# A Helical Minibinder Against a HigA Antidote Protein

A phenylalanine marks this site, its aromatic ring sharing a helix with a glutamate, a glycine and a leucine. The target is an addiction module antidote protein of the HigA family, and the binder is a 72-residue miniprotein.

Target sequence: MKKKLHPVHPGEVLWEEFLKPMGISQNRLAVNIGVPPRRINEIVLGKRGITADTALRLAKFFGASAEFWLGLQSQYDLDVTAEELGERLEQEVRAYANAV

Starting binder: MTRRERFEEALESSYRNGKLEDDKFELLMRLFESAVSSNDPEQLDIQLEGLERILRNAVRRKAERDAAARNQ

Folding the sequences together gives this model.
Amino acid sequence: MKKKLHPVHPGEVLWEEFLKPMGISQNRLAVNIGVPPRRINEIVLGKRGITADTALRLAKFFGASAEFWLGLQSQYDLDVTAEELGERLEQEVRAYANAV
Amino acid sequence: MTRRERFEEALESSYRNGKLEDDKFELLMRLFESAVSSNDPEQLDIQLEGLERILRNAVRRKAERDAAARNQ
């Protein structure tokens, strides 16, 4: 009964904290940063991750750092993968510092 | 106080004082907890900078909406 929280996809942040409050459509963002509209839509829907290319474009347009966007993506990937691995990580990998 | 502690206090205070809506508070708290859980101090600092900006903007936009609503 532990964790029921969903990992936060960077697309949720893009939509909820940037596009929606600023009144910027997904299509308008895509045009302004020079990417296909489908890329933005898939990111917002959580079907596509943010790459370094996209992070640099978002950072330039919104004024935040590319490292912010990549950090959101990295943490999302870790959260999802840790949930998928469950106990397998502990079972399959032994920490070097604990080896004799 | 650390930057992390200052952000958490600012987020909770903004919500407690009615300056931040429930959905924005919940999202920012989820992002904050995720950033803290990484145990990467450099990444945490980068994330906090972005979250501070998001919080500041959310508080400002709510104040603008509230002012507009009072005059309508």

The structures and outcomes here all come from computation, and no affinity has been measured. The binder meets the target with its second and third helices. Each round makes replacements in the incumbent, the best design so far, and is judged against it.

## 1. Positions 43 and 47

If the binder is given methionine in place of Gln43 and tyrosine in place of Gln47, it is predicted to bind less strongly. Position 43 only grazes the target in either form. Gln47 lies against target Phe68 and Gly71 and hydrogen-bonds to the Phe68 backbone, whereas tyrosine rests on Gly71 and Leu72. Leaving Phe68 may be the cost, though the replacements are not tested separately. The incumbent stays.

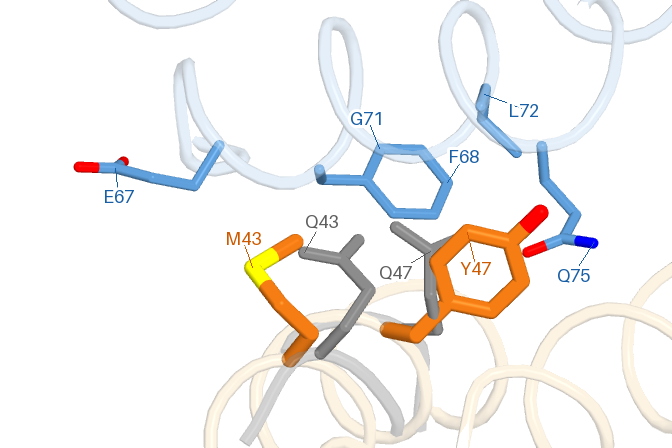
Tyrosine in place of Gln47 and methionine in place of Gln43 near target Glu67, Phe68, Gly71 and Leu72, with old side chains gray, new ones orange and target residues blue. Here and below, any dashes link polar atoms that lie close in one sampled model; only those that persist from model to model count as bonds in the text.

## 2. Positions 46 and 61

Modeling suggests that, with arginine in place of Ile46 and glutamine in place of Arg61, the binder loses much of its affinity. In the incumbent, Ile46 packs against target Glu67 and Phe68, and Arg61 against Pro21. The variant yields no dependable binding arrangement, so neither replacement can be singled out. Both are dropped.

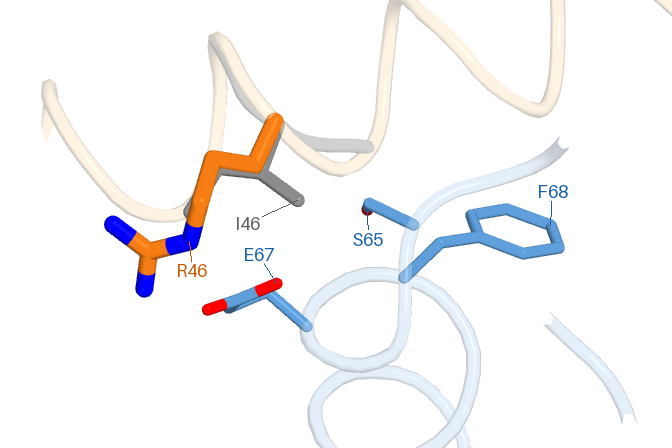
Arginine in place of Ile46, overlaid on the incumbent's pose beside target Ser65, Glu67 and Phe68.

## 3. Position 50

A first look at alanine in place of Gly50: it seems to hurt predicted binding badly. The glycine just brushes target Phe68, and with alanine the complex can no longer be modeled confidently. Since only a methyl group is added, the likely explanation is that the helix passes too close to the target to leave room for a side chain. Glycine stays.

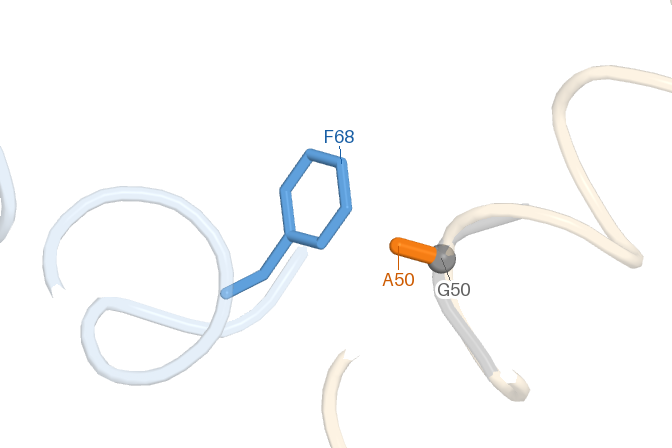
Alanine in place of Gly50, overlaid on the incumbent's pose next to target Phe68.

## 4. Positions 30, 46, 47 and 61

If the binder takes histidine in place of both Arg30 and Ile46, leucine in place of Gln47 and tyrosine in place of Arg61, weaker binding is expected. His30 touches target Leu5 and Val8 but lacks the arginine's salt bridge to Glu12 and hydrogen bond to the His6 backbone. Tyr61 keeps the contact with Pro21. His46 and Leu47 both lose touch with Phe68, a plausible contributor to the decline. The set is discarded.

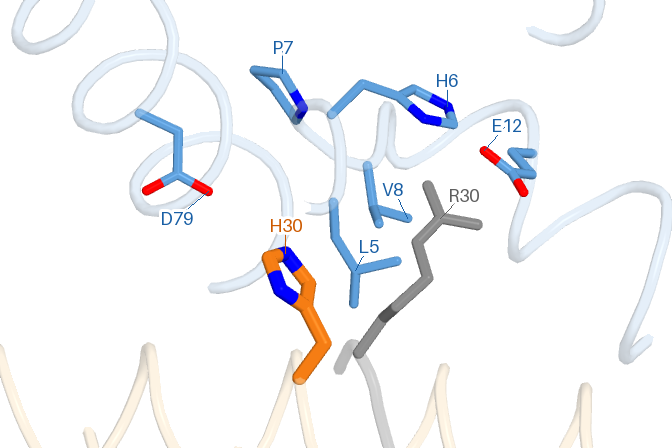
Histidine in place of Arg30 near target Leu5, His6, Val8 and Glu12.

## 5. Position 30

Modeling suggests that, with isoleucine in place of Arg30, the binder gains affinity. Isoleucine keeps the packing against target Val8 while giving up the bonds to Glu12 and the His6 backbone. No new contact explains the gain, though it implies that those polar bonds are dispensable here. This design becomes the incumbent.

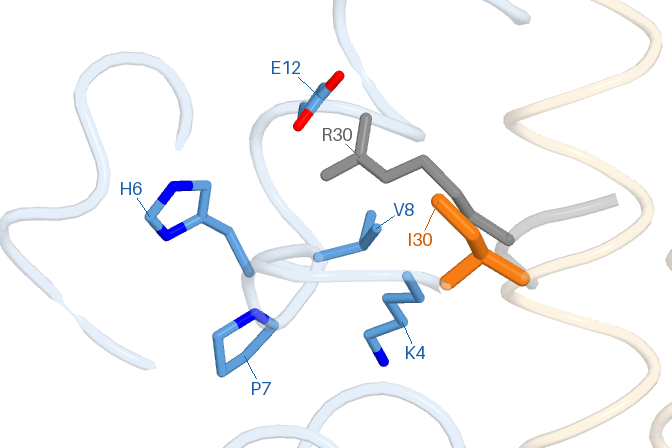
Isoleucine in place of Arg30 near target His6, Val8 and Glu12.

## 6. Position 54

A first look at arginine in place of Ile54: it seems to weaken predicted binding sharply. The isoleucine sits against target Glu17 and Phe18, and the variant finds no reliable placement. Although arginine could in principle pair with the glutamate, a long, charged side chain probably fits poorly where a compact hydrocarbon covers the ring. Isoleucine is retained.

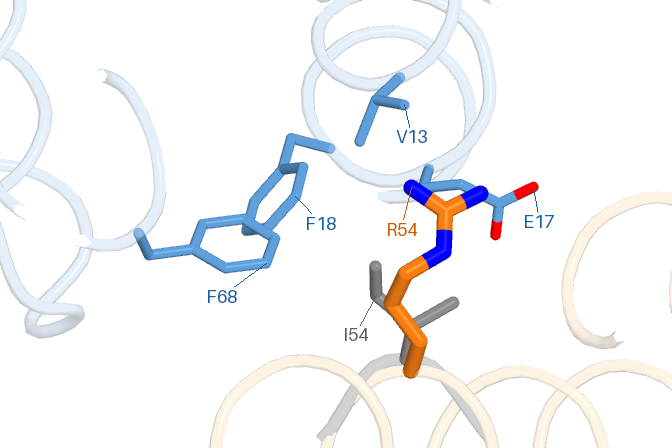
Arginine in place of Ile54, overlaid on the incumbent's pose among target Val13, Glu17, Phe18 and Phe68.

## 7. Positions 37 and 51

If the binder carries lysine in place of Ser37 and phenylalanine in place of Leu51, it is predicted to bind more strongly. The serine has no lasting contact, but lysine reaches target Asp79 and forms a salt bridge. The leucine only skims Phe68, while the larger ring packs against both Phe68 and Leu72. Nearby, binder Ser38 and Gln47 engage target Gln75. Either replacement could account for the gain, and both are carried forward.

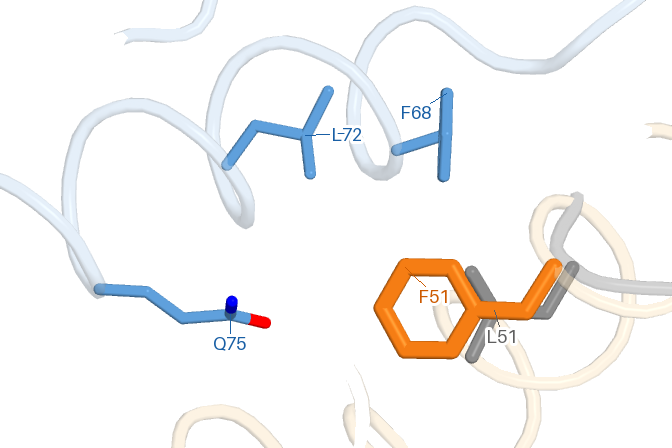
Phenylalanine in place of Leu51 beside target Phe68, Leu72 and Gln75.

## 8. Positions 26, 46, 47 and 61

Modeling suggests that, with phenylalanine in place of Glu26, leucine in place of Ile46, histidine in place of Gln47 and lysine in place of Arg61, affinity falls steeply. Glu26 is marginal to the interface, but Ile46 and Gln47 both lie on target Phe68, and Arg61 on Pro21. The variant's geometry is too uncertain to show which replacement matters. None is kept.

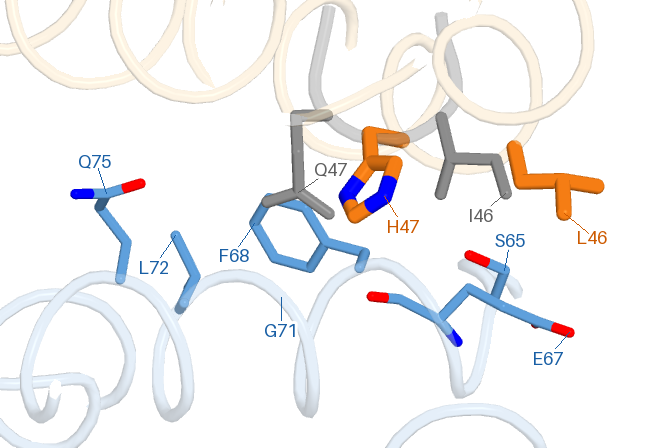
Histidine in place of Gln47 and leucine in place of Ile46, with target Glu67, Phe68, Gly71 and Leu72.

## 9. Positions 24, 37, 38 and 39

A first look at alanine in place of Lys24, glutamate in place of Lys37, glycine in place of Ser38 and lysine in place of Asn39: the set seems to hurt predicted binding greatly. The salt bridges to target Glu17 and Asp79 disappear, and Glu37 brings a negative charge to an acidic neighborhood. In the binder's loop, Gly38 loses the serine's packing on target Gln75, and Lys39 loses the asparagine's hydrogen bond to it. These losses probably add up, and the incumbent stands.

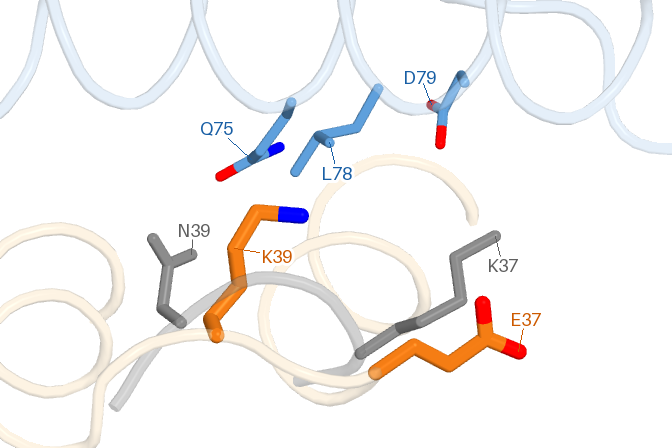
Lysine in place of Asn39 and glutamate in place of Lys37 near target Gln75, Leu78 and Asp79.

## 10. Position 47

If leucine is put in place of Gln47, the binder is expected to hold the target less tightly. Leucine packs on target Phe68, Gly71 and Leu72 but cannot make the glutamine's hydrogen bonds to Gln75 and the Phe68 backbone. Binder Gln43 also loses its bond to the Glu67 backbone. The added packing apparently fails to repay these changes, so glutamine stays.

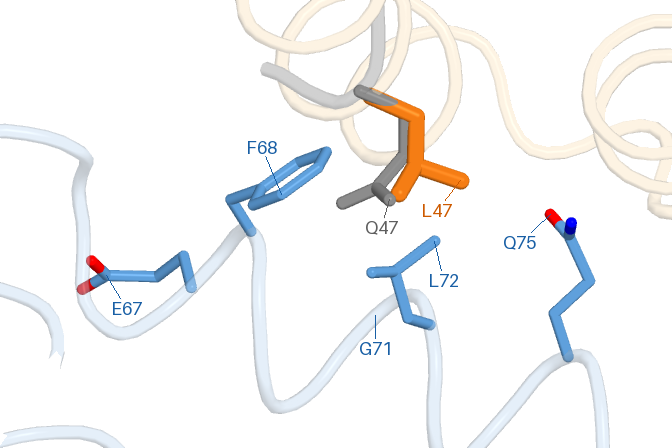
Leucine in place of Gln47 beside target Phe68, Gly71, Leu72 and Gln75.

## 11. Positions 24 and 53

Modeling suggests that, with asparagine in place of Lys24 and leucine in place of Arg53, the binder loses affinity. Asn24 hydrogen-bonds to target Glu17, but the lysine's salt bridge, packing and bond to the Glu16 backbone are gone. Leu53 gives up the arginine's hydrogen bond to the Phe62 backbone and makes only glancing contact with Phe62 and Ala64. Either shorter side chain could be responsible, and neither is adopted.

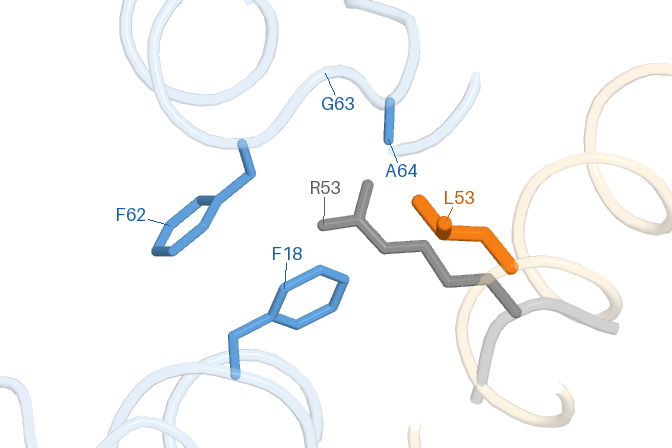
Leucine in place of Arg53 near target Phe18, Phe62 and Ala64.

## 12. Position 47

A first look at methionine in place of Gln47: it seems to help predicted binding. Like leucine, methionine forfeits the glutamine's hydrogen bonds and packs on target Phe68, Gly71 and Leu72, so contact partners alone do not explain the difference. Shape may: an unbranched, flexible chain can settle over the glycine in ways that a forked leucine or a rigid ring cannot. Met47 joins the incumbent.

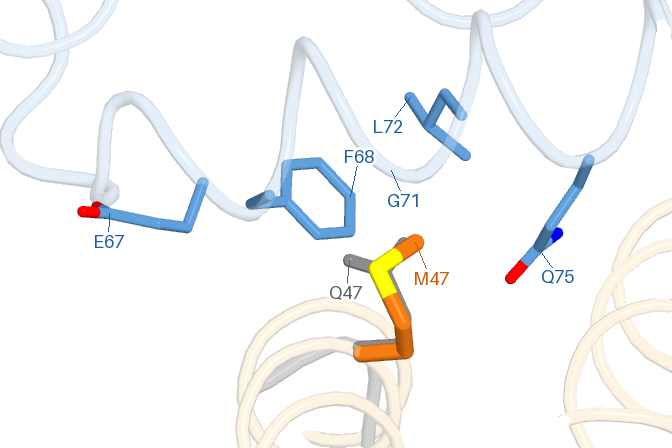
Methionine in place of Gln47 beside target Phe68, Gly71, Leu72 and Gln75.

## 13. Positions 46, 50, 51 and 54

If the binder receives phenylalanine in place of Ile46, isoleucine in place of Gly50, methionine in place of Phe51 and histidine in place of Ile54, it is predicted to bind far less strongly. These replacements remodel the face that meets target Phe68 and Phe18, and no trustworthy complex emerges. Given the result with alanine, Ile50 is a strong suspect, though the others may contribute. The incumbent is unchanged.

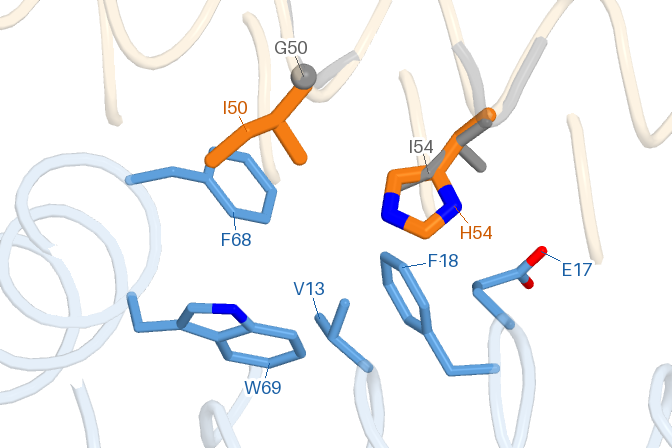
Histidine in place of Ile54 and isoleucine in place of Gly50, overlaid on the incumbent's pose near target Glu17, Phe18 and Phe68.

## 14. Positions 4, 24, 30 and 53

Modeling suggests that, with lysine in place of Arg4, histidine in place of Lys24, arginine in place of Ile30 and methionine in place of Arg53, the binder gains affinity. Position 4 remains out of contact. His24 packs on target Glu17 and hydrogen-bonds to it, without the former salt bridge. Arg30 restores the links to Glu12 and the His6 backbone, and Met53 trades a bond to the Phe62 backbone for packing on Ala64.

All four are carried forward. Because isoleucine outperforms arginine in round 5, the gain may come from the other replacements or depend on the combination.

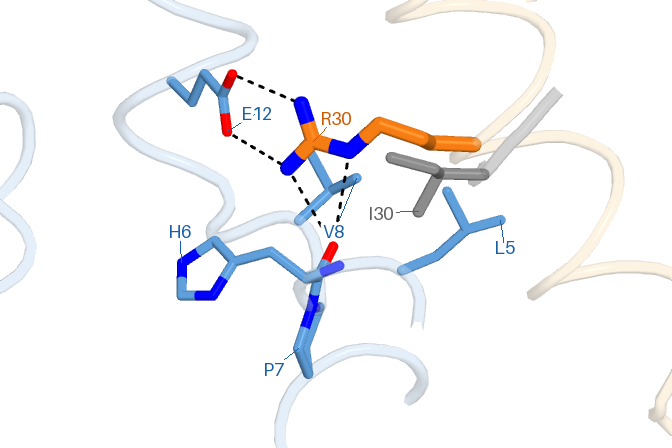
Arginine in place of Ile30 near target Leu5, His6, Val8 and Glu12.

## 15. Positions 24, 47, 50 and 51

A first look at lysine in place of His24, glutamine in place of Met47, asparagine in place of Gly50 and leucine in place of Phe51: predicted binding seems to suffer severely. Lys24 and Gln47 recover their bonds to the target backbone, and Lys24 its salt bridge to Glu17. Asn50 now presses on Phe68, Leu51 makes no stable contact, and binder Leu27 loses its packing on target Val8. Crowding at position 50 may be shifting the binder, compounding the loss of Met47 and Phe51. The variant is set aside.

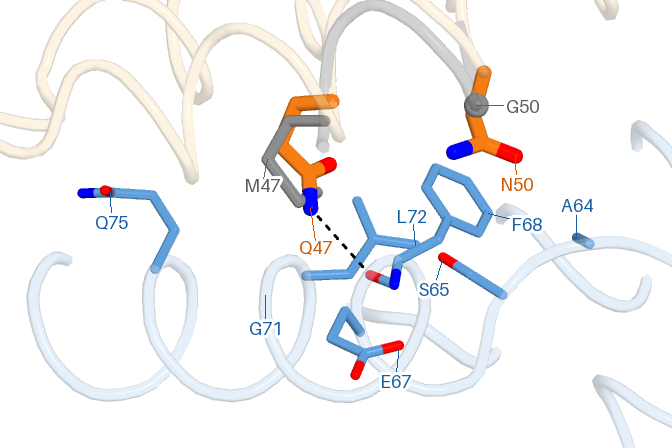
Glutamine in place of Met47 and asparagine in place of Gly50 around target Phe68, Gly71 and Leu72.

## 16. Position 24

If glutamate stands in place of His24, the binder is expected to bind less strongly. The histidine's packing and hydrogen bond with target Glu17 vanish, and the glutamate finds no steady partner. Repulsion from Glu16 and Glu17 is a reasonable inference. Histidine stays.

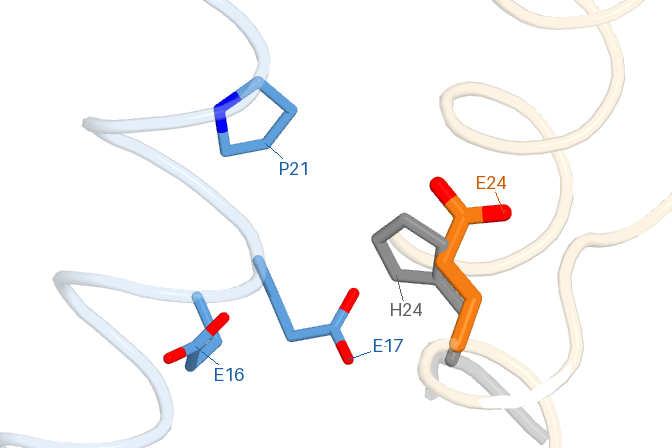
Glutamate in place of His24 near target Glu16, Glu17 and Pro21.

## 17. Position 33

Modeling suggests that, with tryptophan in place of Glu33, the binder retains about the same affinity. The glutamate has no persistent contact, while tryptophan packs on target Leu5. That contact, near the end of the target chain, may be too peripheral to matter. The replacement is not kept.

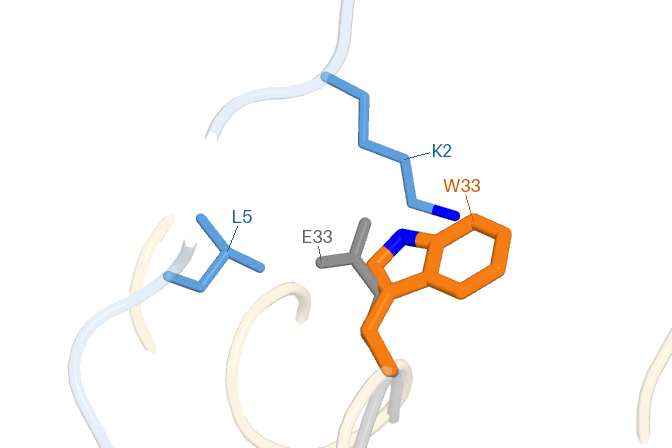
Tryptophan in place of Glu33 near target Lys2 and Leu5.

## 18. Position 23

A first look at glutamate in place of Asp23: it seems roughly neutral for predicted binding. The aspartate lies close to the like charge of target Glu16, and the longer glutamate avoids that approach without gaining a partner. The repulsion is presumably mild, and the incumbent stays.

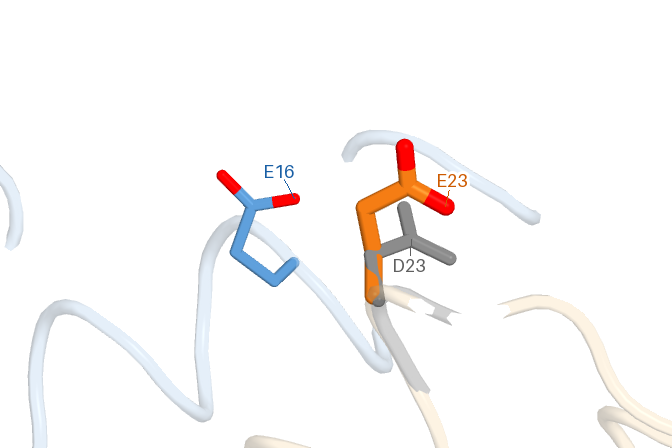
Glutamate in place of Asp23 near target Glu16.

## What the target asks of a binder

The best design is the one from round 14. It has a confidently modeled interface and is predicted to bind far better than the start, from which it differs by Lys4, His24, Lys37, Met47, Phe51 and Met53.

Final binder: MTRKERFEEALESSYRNGKLEDDHFELLMRLFESAVKSNDPEQLDIMLEGFEMILRNAVRRKAERDAAARNQ

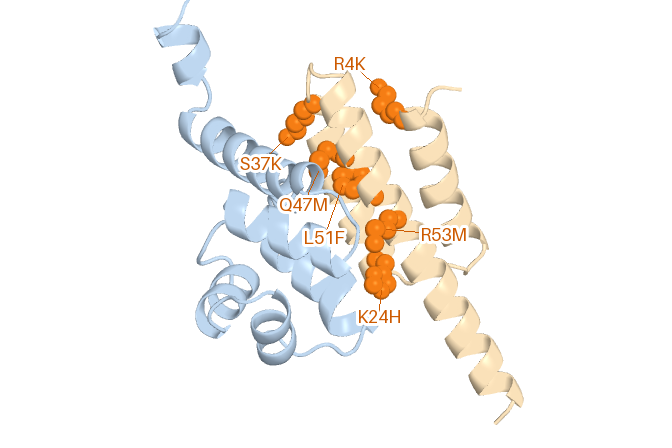
The final complex, with the target pale blue, the binder pale orange and side chains that differ from the start as orange spheres.

The predictions favor a close, nonpolar fit around target Phe68 and Phe18. On the binder's third helix, that means glycine at position 50, flexible methionine at 47 and compact isoleucine at 54. Ile46 and the aromatic Phe51 complete the cover of Phe68, while Met53 and Arg61 rest on target Ala64 and Pro21, though none of these is tested alone.

On the second helix, binder Leu27 and Leu31 cover target Val8, as does position 30, which accepts isoleucine or arginine. The acidic residues nearby appear to suit hydrogen-bond donors and positive charges: binder His24 faces Glu17, and Ser34 and Lys37 face Asp79.

The predictions argue against any side chain at binder position 50, arginine at 54, leucine at 47, and negative charge at 24 and probably at 37. Extra contact at the rim offers little, and the shape of the fit at the center appears to matter more than preserving every hydrogen bond.